User: What is the target, and where does the binder sit?

The target is a putative regulatory protein from Lactobacillus helveticus DPC 4571, possibly just one domain: MQIIFVELVRTYDHNKNGQLLKIDNKIVSNNFIEILQYTEHYADKITLTELGKKFGYSPNYIADIIKISTGKTFSDIKKGLRLKKAANLLITTDKKVEEIIETIGISNKSFFYTAFKDYYHLSPARYRKINR

The starting binder is a nanobody, numbered sequentially like the target: QVQLQESGGGLVEAGGSLRLSCLGSGLTSRIPAVGWFRQAPGKEREFVASIFLRPGITNYADSVKGRFTISRDNAKNTVYLQMSSLKPEDTAVYYCAGLSEGGPAVWGQGTQVTVSS

Predicted complex (target, then binder):
């Protein structure tokens, strides 16, 4: 599994209105870091177009920020978030796998099983069994 | 207009080290982020490492974490990839890519790294 975001030293500038961030005692352009942080948390809920509108960049530029900085596409990040939600539901609820798939917004069940196994190296049923 | 040029590739024995360079006019002053990518024969291009040039925040692929270090030298407009503990699996053409200001990403032509067992 790959780390999506660069390591951040969060203790230095949590109190700013999100405009300027200090990381390693340096001022950082908050647009790029903020874009990556927002994408990591909300990619399953927004589109590239909406993200571009929020931050004032074209969708293609946002895609390039994400790709150059993380090596992933926006779609990859969205998929990872959906799988992470599924994994959490598997261990915190008794929902059937099919109900979980619907909840996280994946329409192709076969895609889900393949993606989940590629990401976690376990079937959803096995993942639930081991982590309970 | 930024143009990127990689250098420092070559043949090295497993366990060895190599330093790649990515040079571009205005690279460290005008480009917010630089990434290193690699492509082995018959495989898709994959992410290796990236750096936000201000303030120097880095990110690494799991396969290279602890072995590779990305860094910069602002005076020389250069980004480096220091590769240590090299494995045959690291054999690839290595590319640097820069995030331009408002335009499309800029890619270098690539440099070959070959790690013999």
């Amino acid at each position: 599994m790959q780390i999506i975001f660069v390591e951040l030293v969060r203790t230095y500038d949590h109190n700013k209105n999100g405009q300027l961030l200090k990381i390693d005692n340096k001022i950082v352009s908050n647009n790029f870091i903020e874009i990556l942080q927002y994408t990591e948390h909300y990619a399953d809920k927004i589109t590239l177009t909406e993200l571009g509108k929020k931050f004032g960049y074209s969708p293609n530029y946002i895609a390039d920020i994400i790709k150059i900085s993380t090596g992933k596409t926006f779609s990859d990040i969205k998929k990872g978030l959906r799988l992470k939600k599924a994994a959490n539901l598997l261990i915190t609820t008794d929902k059937k796998v099919e109900e979980i798939i619907e909840t996280i917004g994946i329409s192709n069940k076969s895609f889900f099983y393949t993606a989940f196994k590629d990401y976690y190296h376990l079937s959803p049923a096995r993942y639930r069994k081991i982590n309970r | 207009q930024v143009q990127l040029q990689e250098s420092g590739g070559g043949l090295v024995e497993a366990g060895g080290s190599l330093r790649l360079s990515c040079l571009g006019s205005g690279l460290t002053s005008r480009i917010p982020a630089v990434g290193w990518f690699r492509q082995a024969p018959g495989k898709e291009r994959e992410f290796v490492a990236s750096i936000f040039l201000r303030p120097g925040i880095t990110n690494y692929a799991d396969s290279v974490k602890g072995r590779f270090t990305i860094s910069r030298d602002n005076a020389k407009n250069t980004v480096y990839l220091q590769m240590s503990s090299l494995k045959p699996e690291d054999t690839a053409v290595y590319y640097c890519a820069g995030l331009s200001e408002g335009g499309p990403a800029v890619w270098g032509q690539g440099t070959q790294v070959t790690v013999s067992s």

Expert: It sits on a largely helical patch that includes target F32, I33, L36 and the stretch from Y61 to G71. All structures here, and all gains or losses in binding, are computed rather than measured. Each variant edits the working design, the best binder so far.

User: Binder P32 rests against target F32, while A105 touches target I68 and hydrogen-bonds through its backbone to D64. Is P32F with A105R predicted to bind worse than the start?

Expert: Yes, far worse by prediction. No reliable pose emerges. Both edits add bulk, but this variant cannot separate their effects.

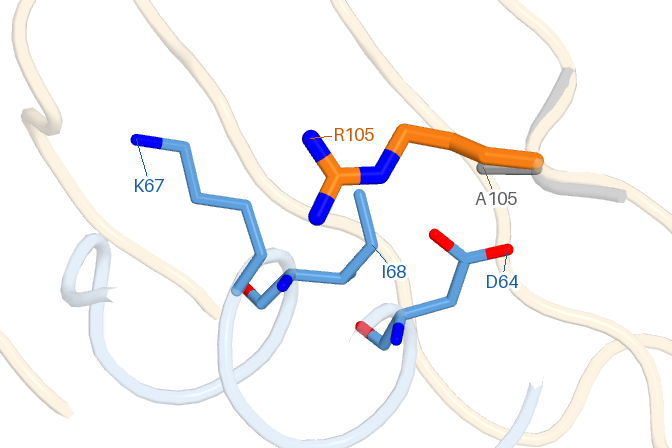
A105R overlaid on the earlier pose near target D64, K67 and I68, with the old side chain gray, the new one orange and target residues blue. Only one of the repeated predictions is pictured each time, with dashes for its possible hydrogen bonds; only those that persist from model to model count as bonds in the text.

User: In CDR2, S50 touches target S69 and hydrogen-bonds to its backbone. Does the modelled binder do better with S50M?

Expert: No, predicted binding is much worse, with no dependable pose. Methionine lacks the hydroxyl and probably needs more room than this spot offers.

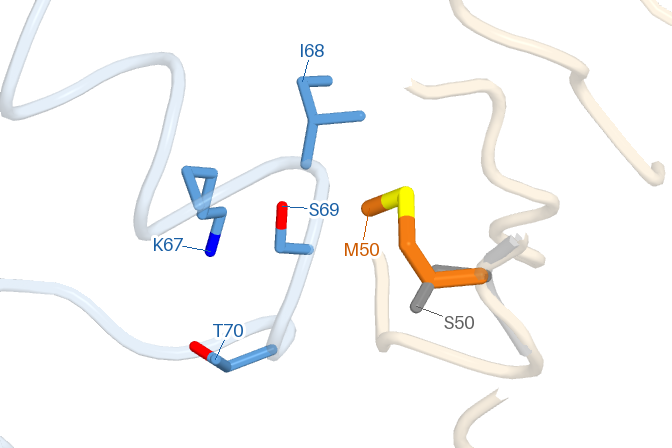
S50M overlaid on the earlier pose near target I68, S69 and T70.

User: R54, also in CDR2, only grazes target V28. Would R54L be expected to raise or lower binding?

Expert: It is predicted to lower it. Leucine makes no lasting target contact. Arginine's length or charge may help, though its faint contact doesn't explain the loss.

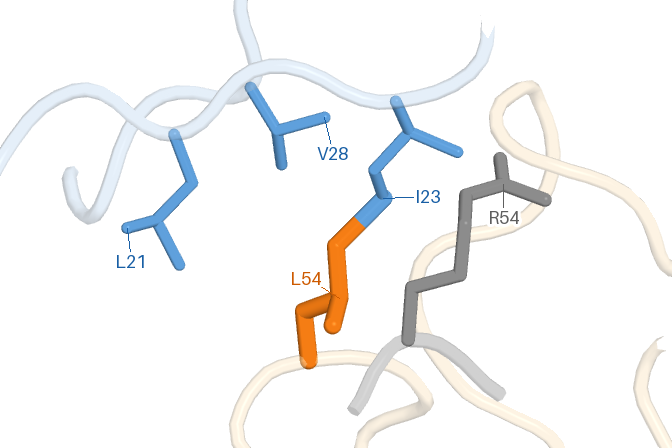
R54L near target L21, I23 and V28.

User: Is A105R alone, at that CDR3 contact with target D64 and I68, expected to weaken binding?

Expert: Yes, it is predicted to weaken it greatly, again without a reliable pose. Arginine may be too large here, or repelled by target K67. This edit could account for the earlier pair's loss, leaving P32F unjudged.

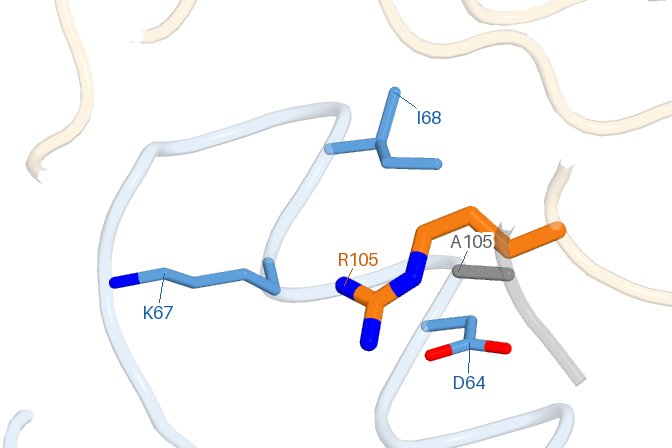
A105R near target D64, K67 and I68.

User: A33 in CDR1 brushes target I68 and S69, and G102 in CDR3 brushes Y61. Is computed binding better with A33V and G102N?

Expert: Yes, predicted binding improves, and this becomes the working design. V33 packs against target F32 and I68, while N102 still only skims Y61. A105 loses its bond to D64. Valine plausibly fills a hydrophobic gap, but neither edit is tested alone.

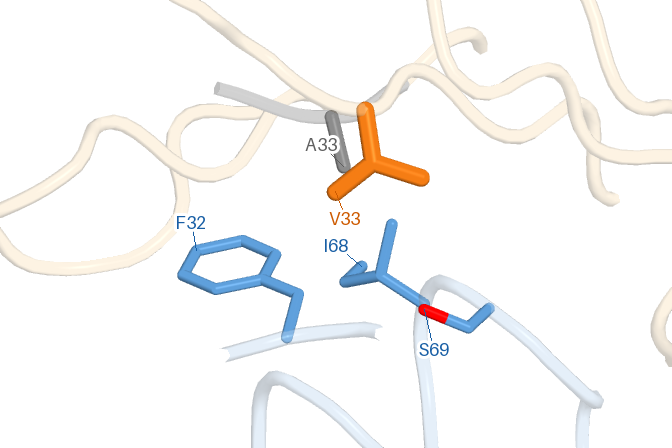
A33V near target F32, I68 and S69.

User: F52 in CDR2 lies against target F32, L36 and S69, and the E101 backbone bonds to target Y61. Would F52E with E101Q be predicted to raise or lower binding?

Expert: Lower it sharply, by prediction. The pose shifts, E52 only grazes target F32, I33 and L36, and Q101 only grazes Y61. A charge on that oily surface is the likelier cause, though E101Q may contribute.

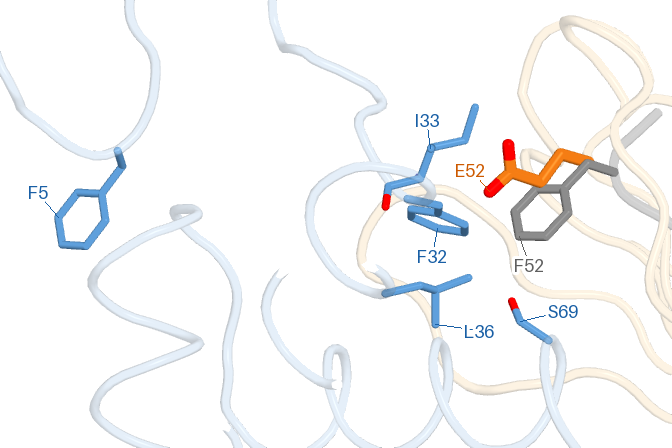
F52E near target F32, I33, L36 and S69.

User: Is P32N, replacing the CDR1 proline against target F32, expected to bind worse?

Expert: No, it is predicted to bind better, and it joins A33V and G102N in the working design. N32 keeps that packing and hydrogen-bonds to target N30 and N31, while the R54 backbone gains a bond to N30. An amide seems to suit this polar edge, and removing proline may let the loop settle.

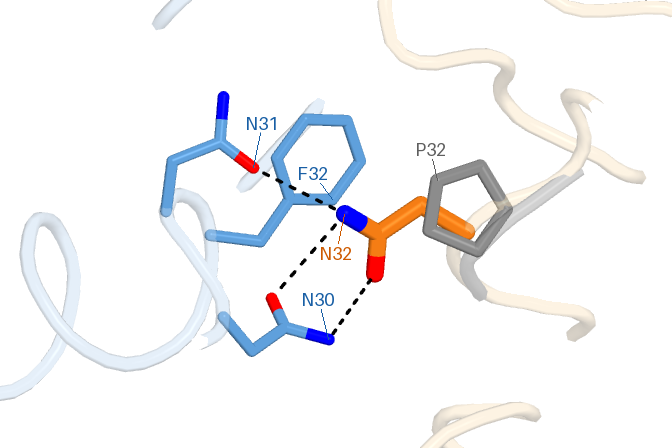
P32N near target N30, N31 and F32, with the old binder overlaid on the new pose.

User: P55 in CDR2 contacts target I23 and I33, and L99 in CDR3 nestles among target F32, Y61, D64 and I65. Do P55R and L99Y improve modelled binding?

Expert: No, the prediction is far worse, with no credible pose. Arginine brings charge to a hydrophobic contact and tyrosine may crowd the pocket, so either could be responsible.

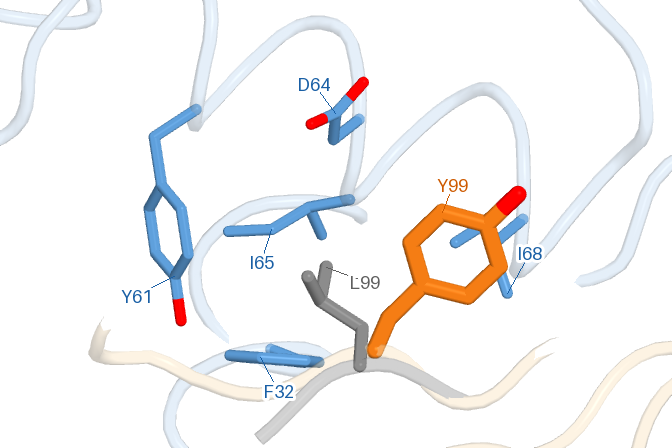
L99Y overlaid on the earlier pose near target F32, Y61, D64 and I65.

User: Would L99F alone, in that same pocket, be predicted to raise or lower binding?

Expert: It is expected to lower it greatly, and no reliable pose forms. Phenylalanine is hydrophobic too, so shape probably matters: the pocket seems to fit a branched leucine better than a rigid ring.

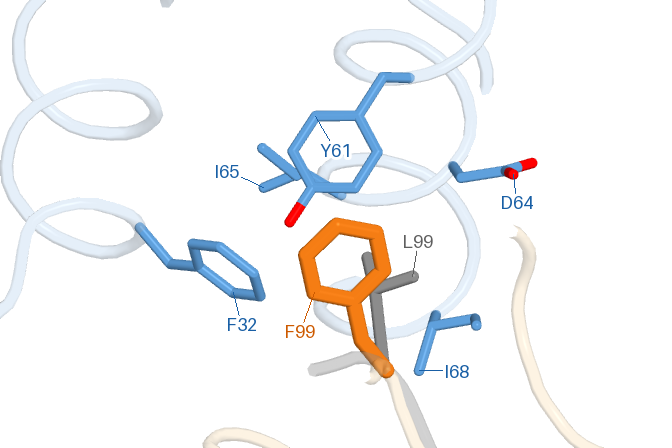
L99F overlaid on the earlier pose near target F32, Y61, D64 and I65.

User: Is S50L, replacing the serine bonded to target S69, expected to bind worse?

Expert: Yes, far worse by prediction, with the pose unresolved. Like methionine, leucine adds bulk and removes the hydroxyl, suggesting a need for something small and polar.

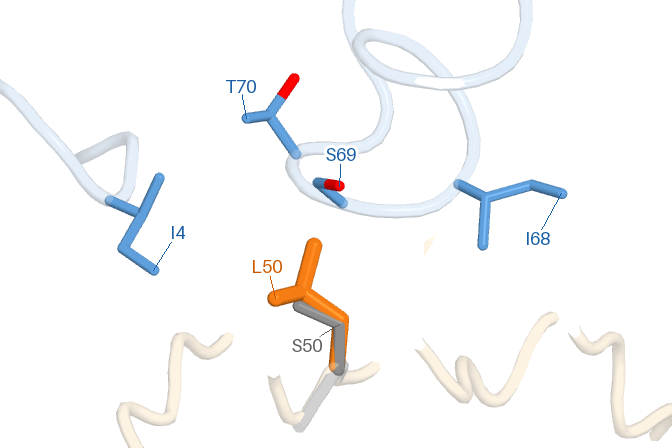
S50L overlaid on the earlier pose near target I68, S69 and T70.

User: A97 in CDR3 sits against target I68. Is computed binding better with A97D?

Expert: No, it is predicted to be much worse. D97 still touches I68, and binder E101 gains a hydrogen bond to target Y57. Burying a carboxylate beside isoleucine probably costs more than that bond returns.

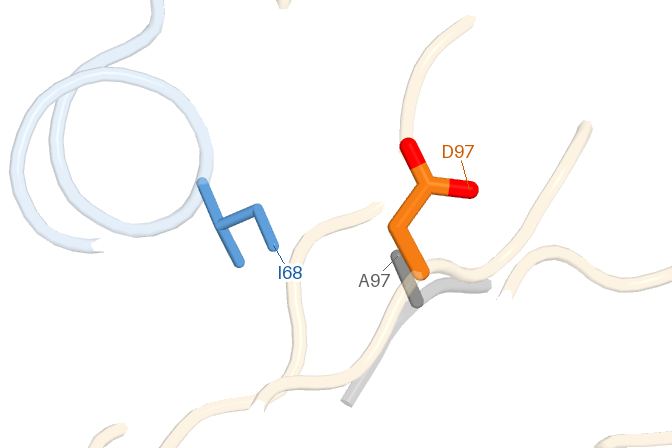
A97D beside target I68.

User: N59 in CDR2 touches target I4 and bonds to the S69 backbone. Would N59Q, with A97F at the I68 contact, be expected to raise or lower binding?

Expert: The prediction is a large drop, and no dependable pose appears. The longer amide could misplace the bond, or the ring could collide with I68; their effects aren't separable.

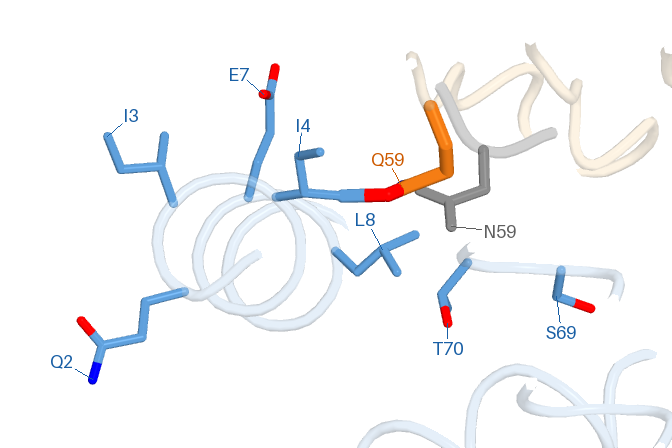
N59Q near target I4, E7, S69 and T70.

User: F52 now covers target F32, I33, L36 and S69. Is F52W predicted to bind worse?

Expert: Yes, it is expected to bind worse than the working design. Tryptophan keeps the other contacts but loses I33, and the R54 backbone loses its bond to target N30. The larger ring may nudge CDR2 out of place.

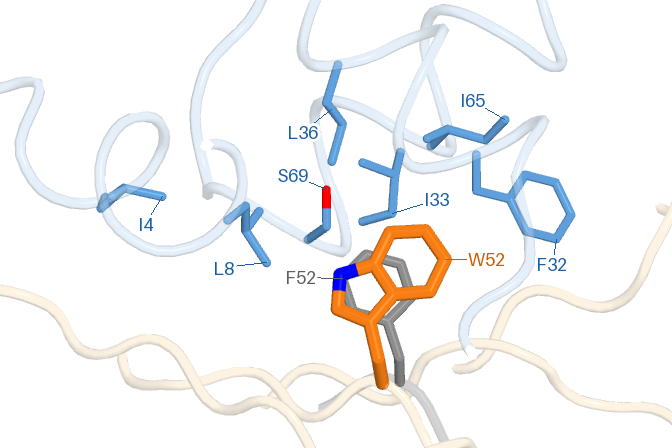
F52W near target F32, I33, L36 and S69.

User: Binder N32 bonds to target N30 and N31 and packs against F32. Is modelled binding better with N32Q?

Expert: No, predicted binding is about the same, so N32 stays. Glutamine keeps the packing without the hydrogen bonds, while binder A105 and W107 gain contact with target I68. Either those gains compensate or the bonds are not essential.

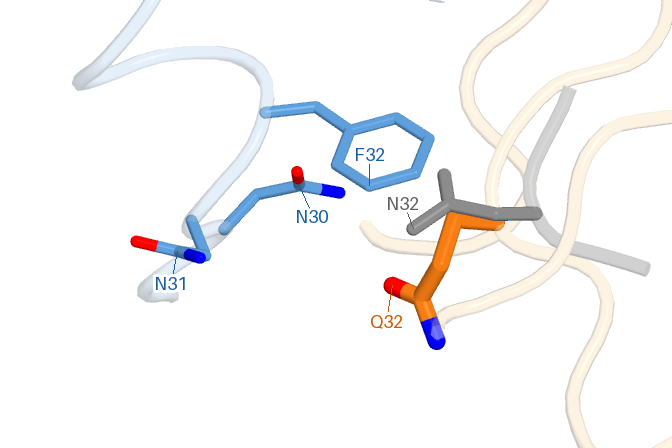
N32Q near target N30, N31 and F32.

User: R54 now bonds to target N30 through its backbone. Would R54I be expected to raise or lower binding?

Expert: Lower it, by prediction. Isoleucine keeps the bond and adds packing against target V28, so the contacts don't explain the drop. As with leucine, a hydrophobic side chain seems a poor substitute for this arginine.

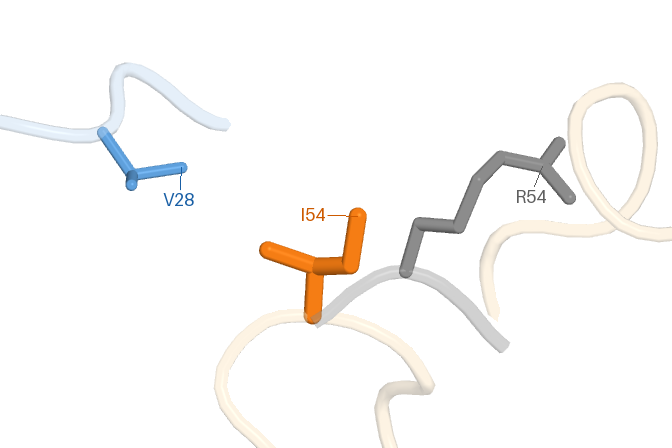
R54I beside target V28.

User: G103 in CDR3 only skims target Y61. Is G103I predicted to bind worse?

Expert: No, it is expected to bind about the same, and glycine stays. Isoleucine also just skims Y61. Binder E101 and N102 gain contact with target Y57, including a hydrogen bond from E101, with no clear benefit.

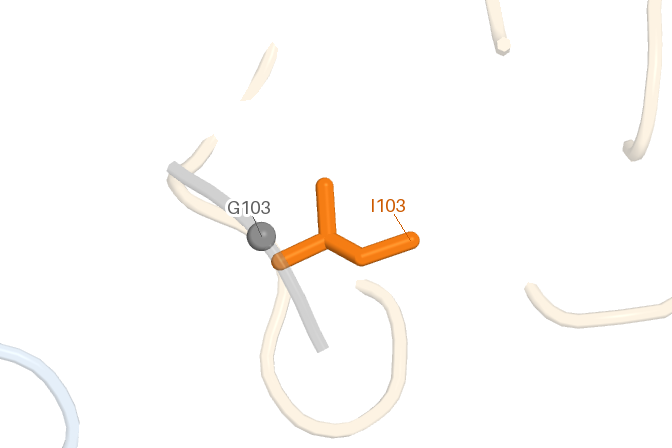
G103I, with no target residue close enough to be drawn.

User: Is computed binding better with N59P, replacing the asparagine that meets target I4 and S69?

Expert: No, it is predicted to be worse. Proline still touches I4 but loses the S69 bond. Binder F47, I57 and A105 gain packing on target I4, T11 and I68 respectively, which apparently doesn't make up for it.

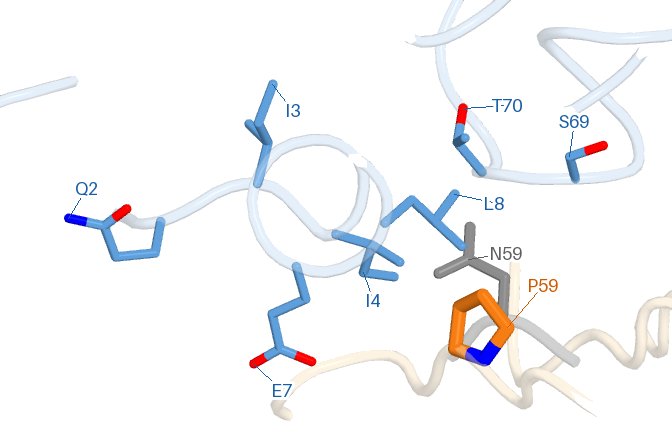
N59P near target I4, E7, S69 and T70.

User: Would G103R, at that faint contact with target Y61, be expected to raise or lower binding?

Expert: Neither; predicted binding is about the same, so glycine stays. Arginine only grazes Y61. Binder E101 and N102 again reach target Y57, while the E101 backbone loses its bond to Y61. Position 103 probably faces away from the target.

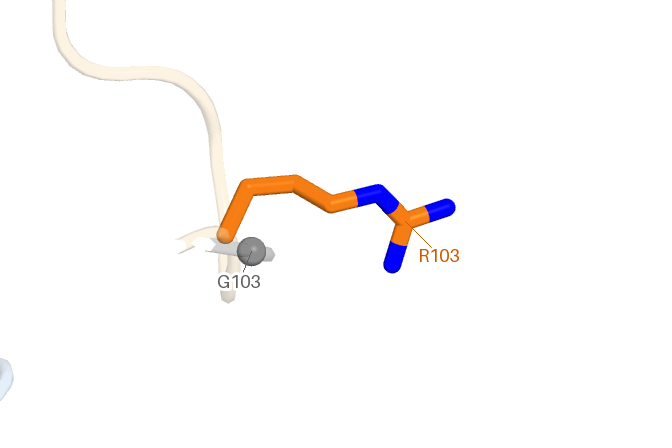
G103R, with no target residue close enough to be drawn.

User: Which design is best overall?

Expert: The one carrying P32N, A33V and G102N. It is predicted to bind far better than the start, with moderate confidence in the modelled interface: QVQLQESGGGLVEAGGSLRLSCLGSGLTSRINVVGWFRQAPGKEREFVASIFLRPGITNYADSVKGRFTISRDNAKNTVYLQMSSLKPEDTAVYYCAGLSENGPAVWGQGTQVTVSS

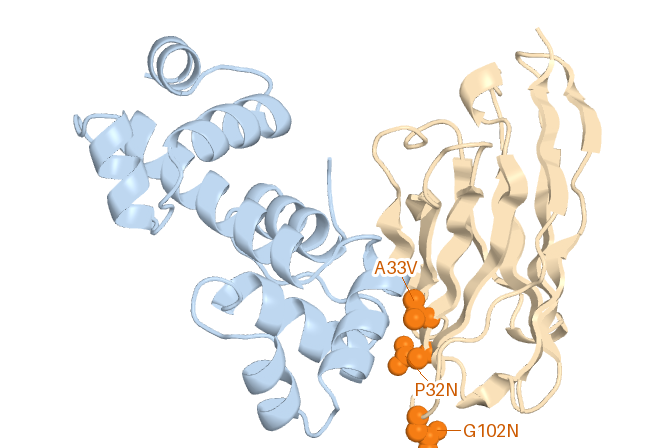
The final complex, with the target pale blue, the binder pale orange and side chains that differ from the start as orange spheres.

User: What does this target want from a binder?

Expert: The predictions favor closely fitted hydrophobic side chains over target F32, I33, L36, I65 and I68: phenylalanine at binder position 52, leucine at 99, alanine at 97 and probably valine at 33. Binder P55 and framework F37 and F47 extend that packing, and K65 forms a salt bridge with target E7, though none is tested alone.

Around this core, they favor binder S50 and N59 bonding to the target S69 backbone, an amide at 32 and arginine at 54. The backbones of binder S100 and E101 hold target Y61, while position 103 tolerates very different side chains.

They disfavor bulky hydrophobic residues at 50, rings at 99, tryptophan at 52, leucine or isoleucine at 54, proline at 59, arginine at 105, and a negative charge at 97 or probably 52.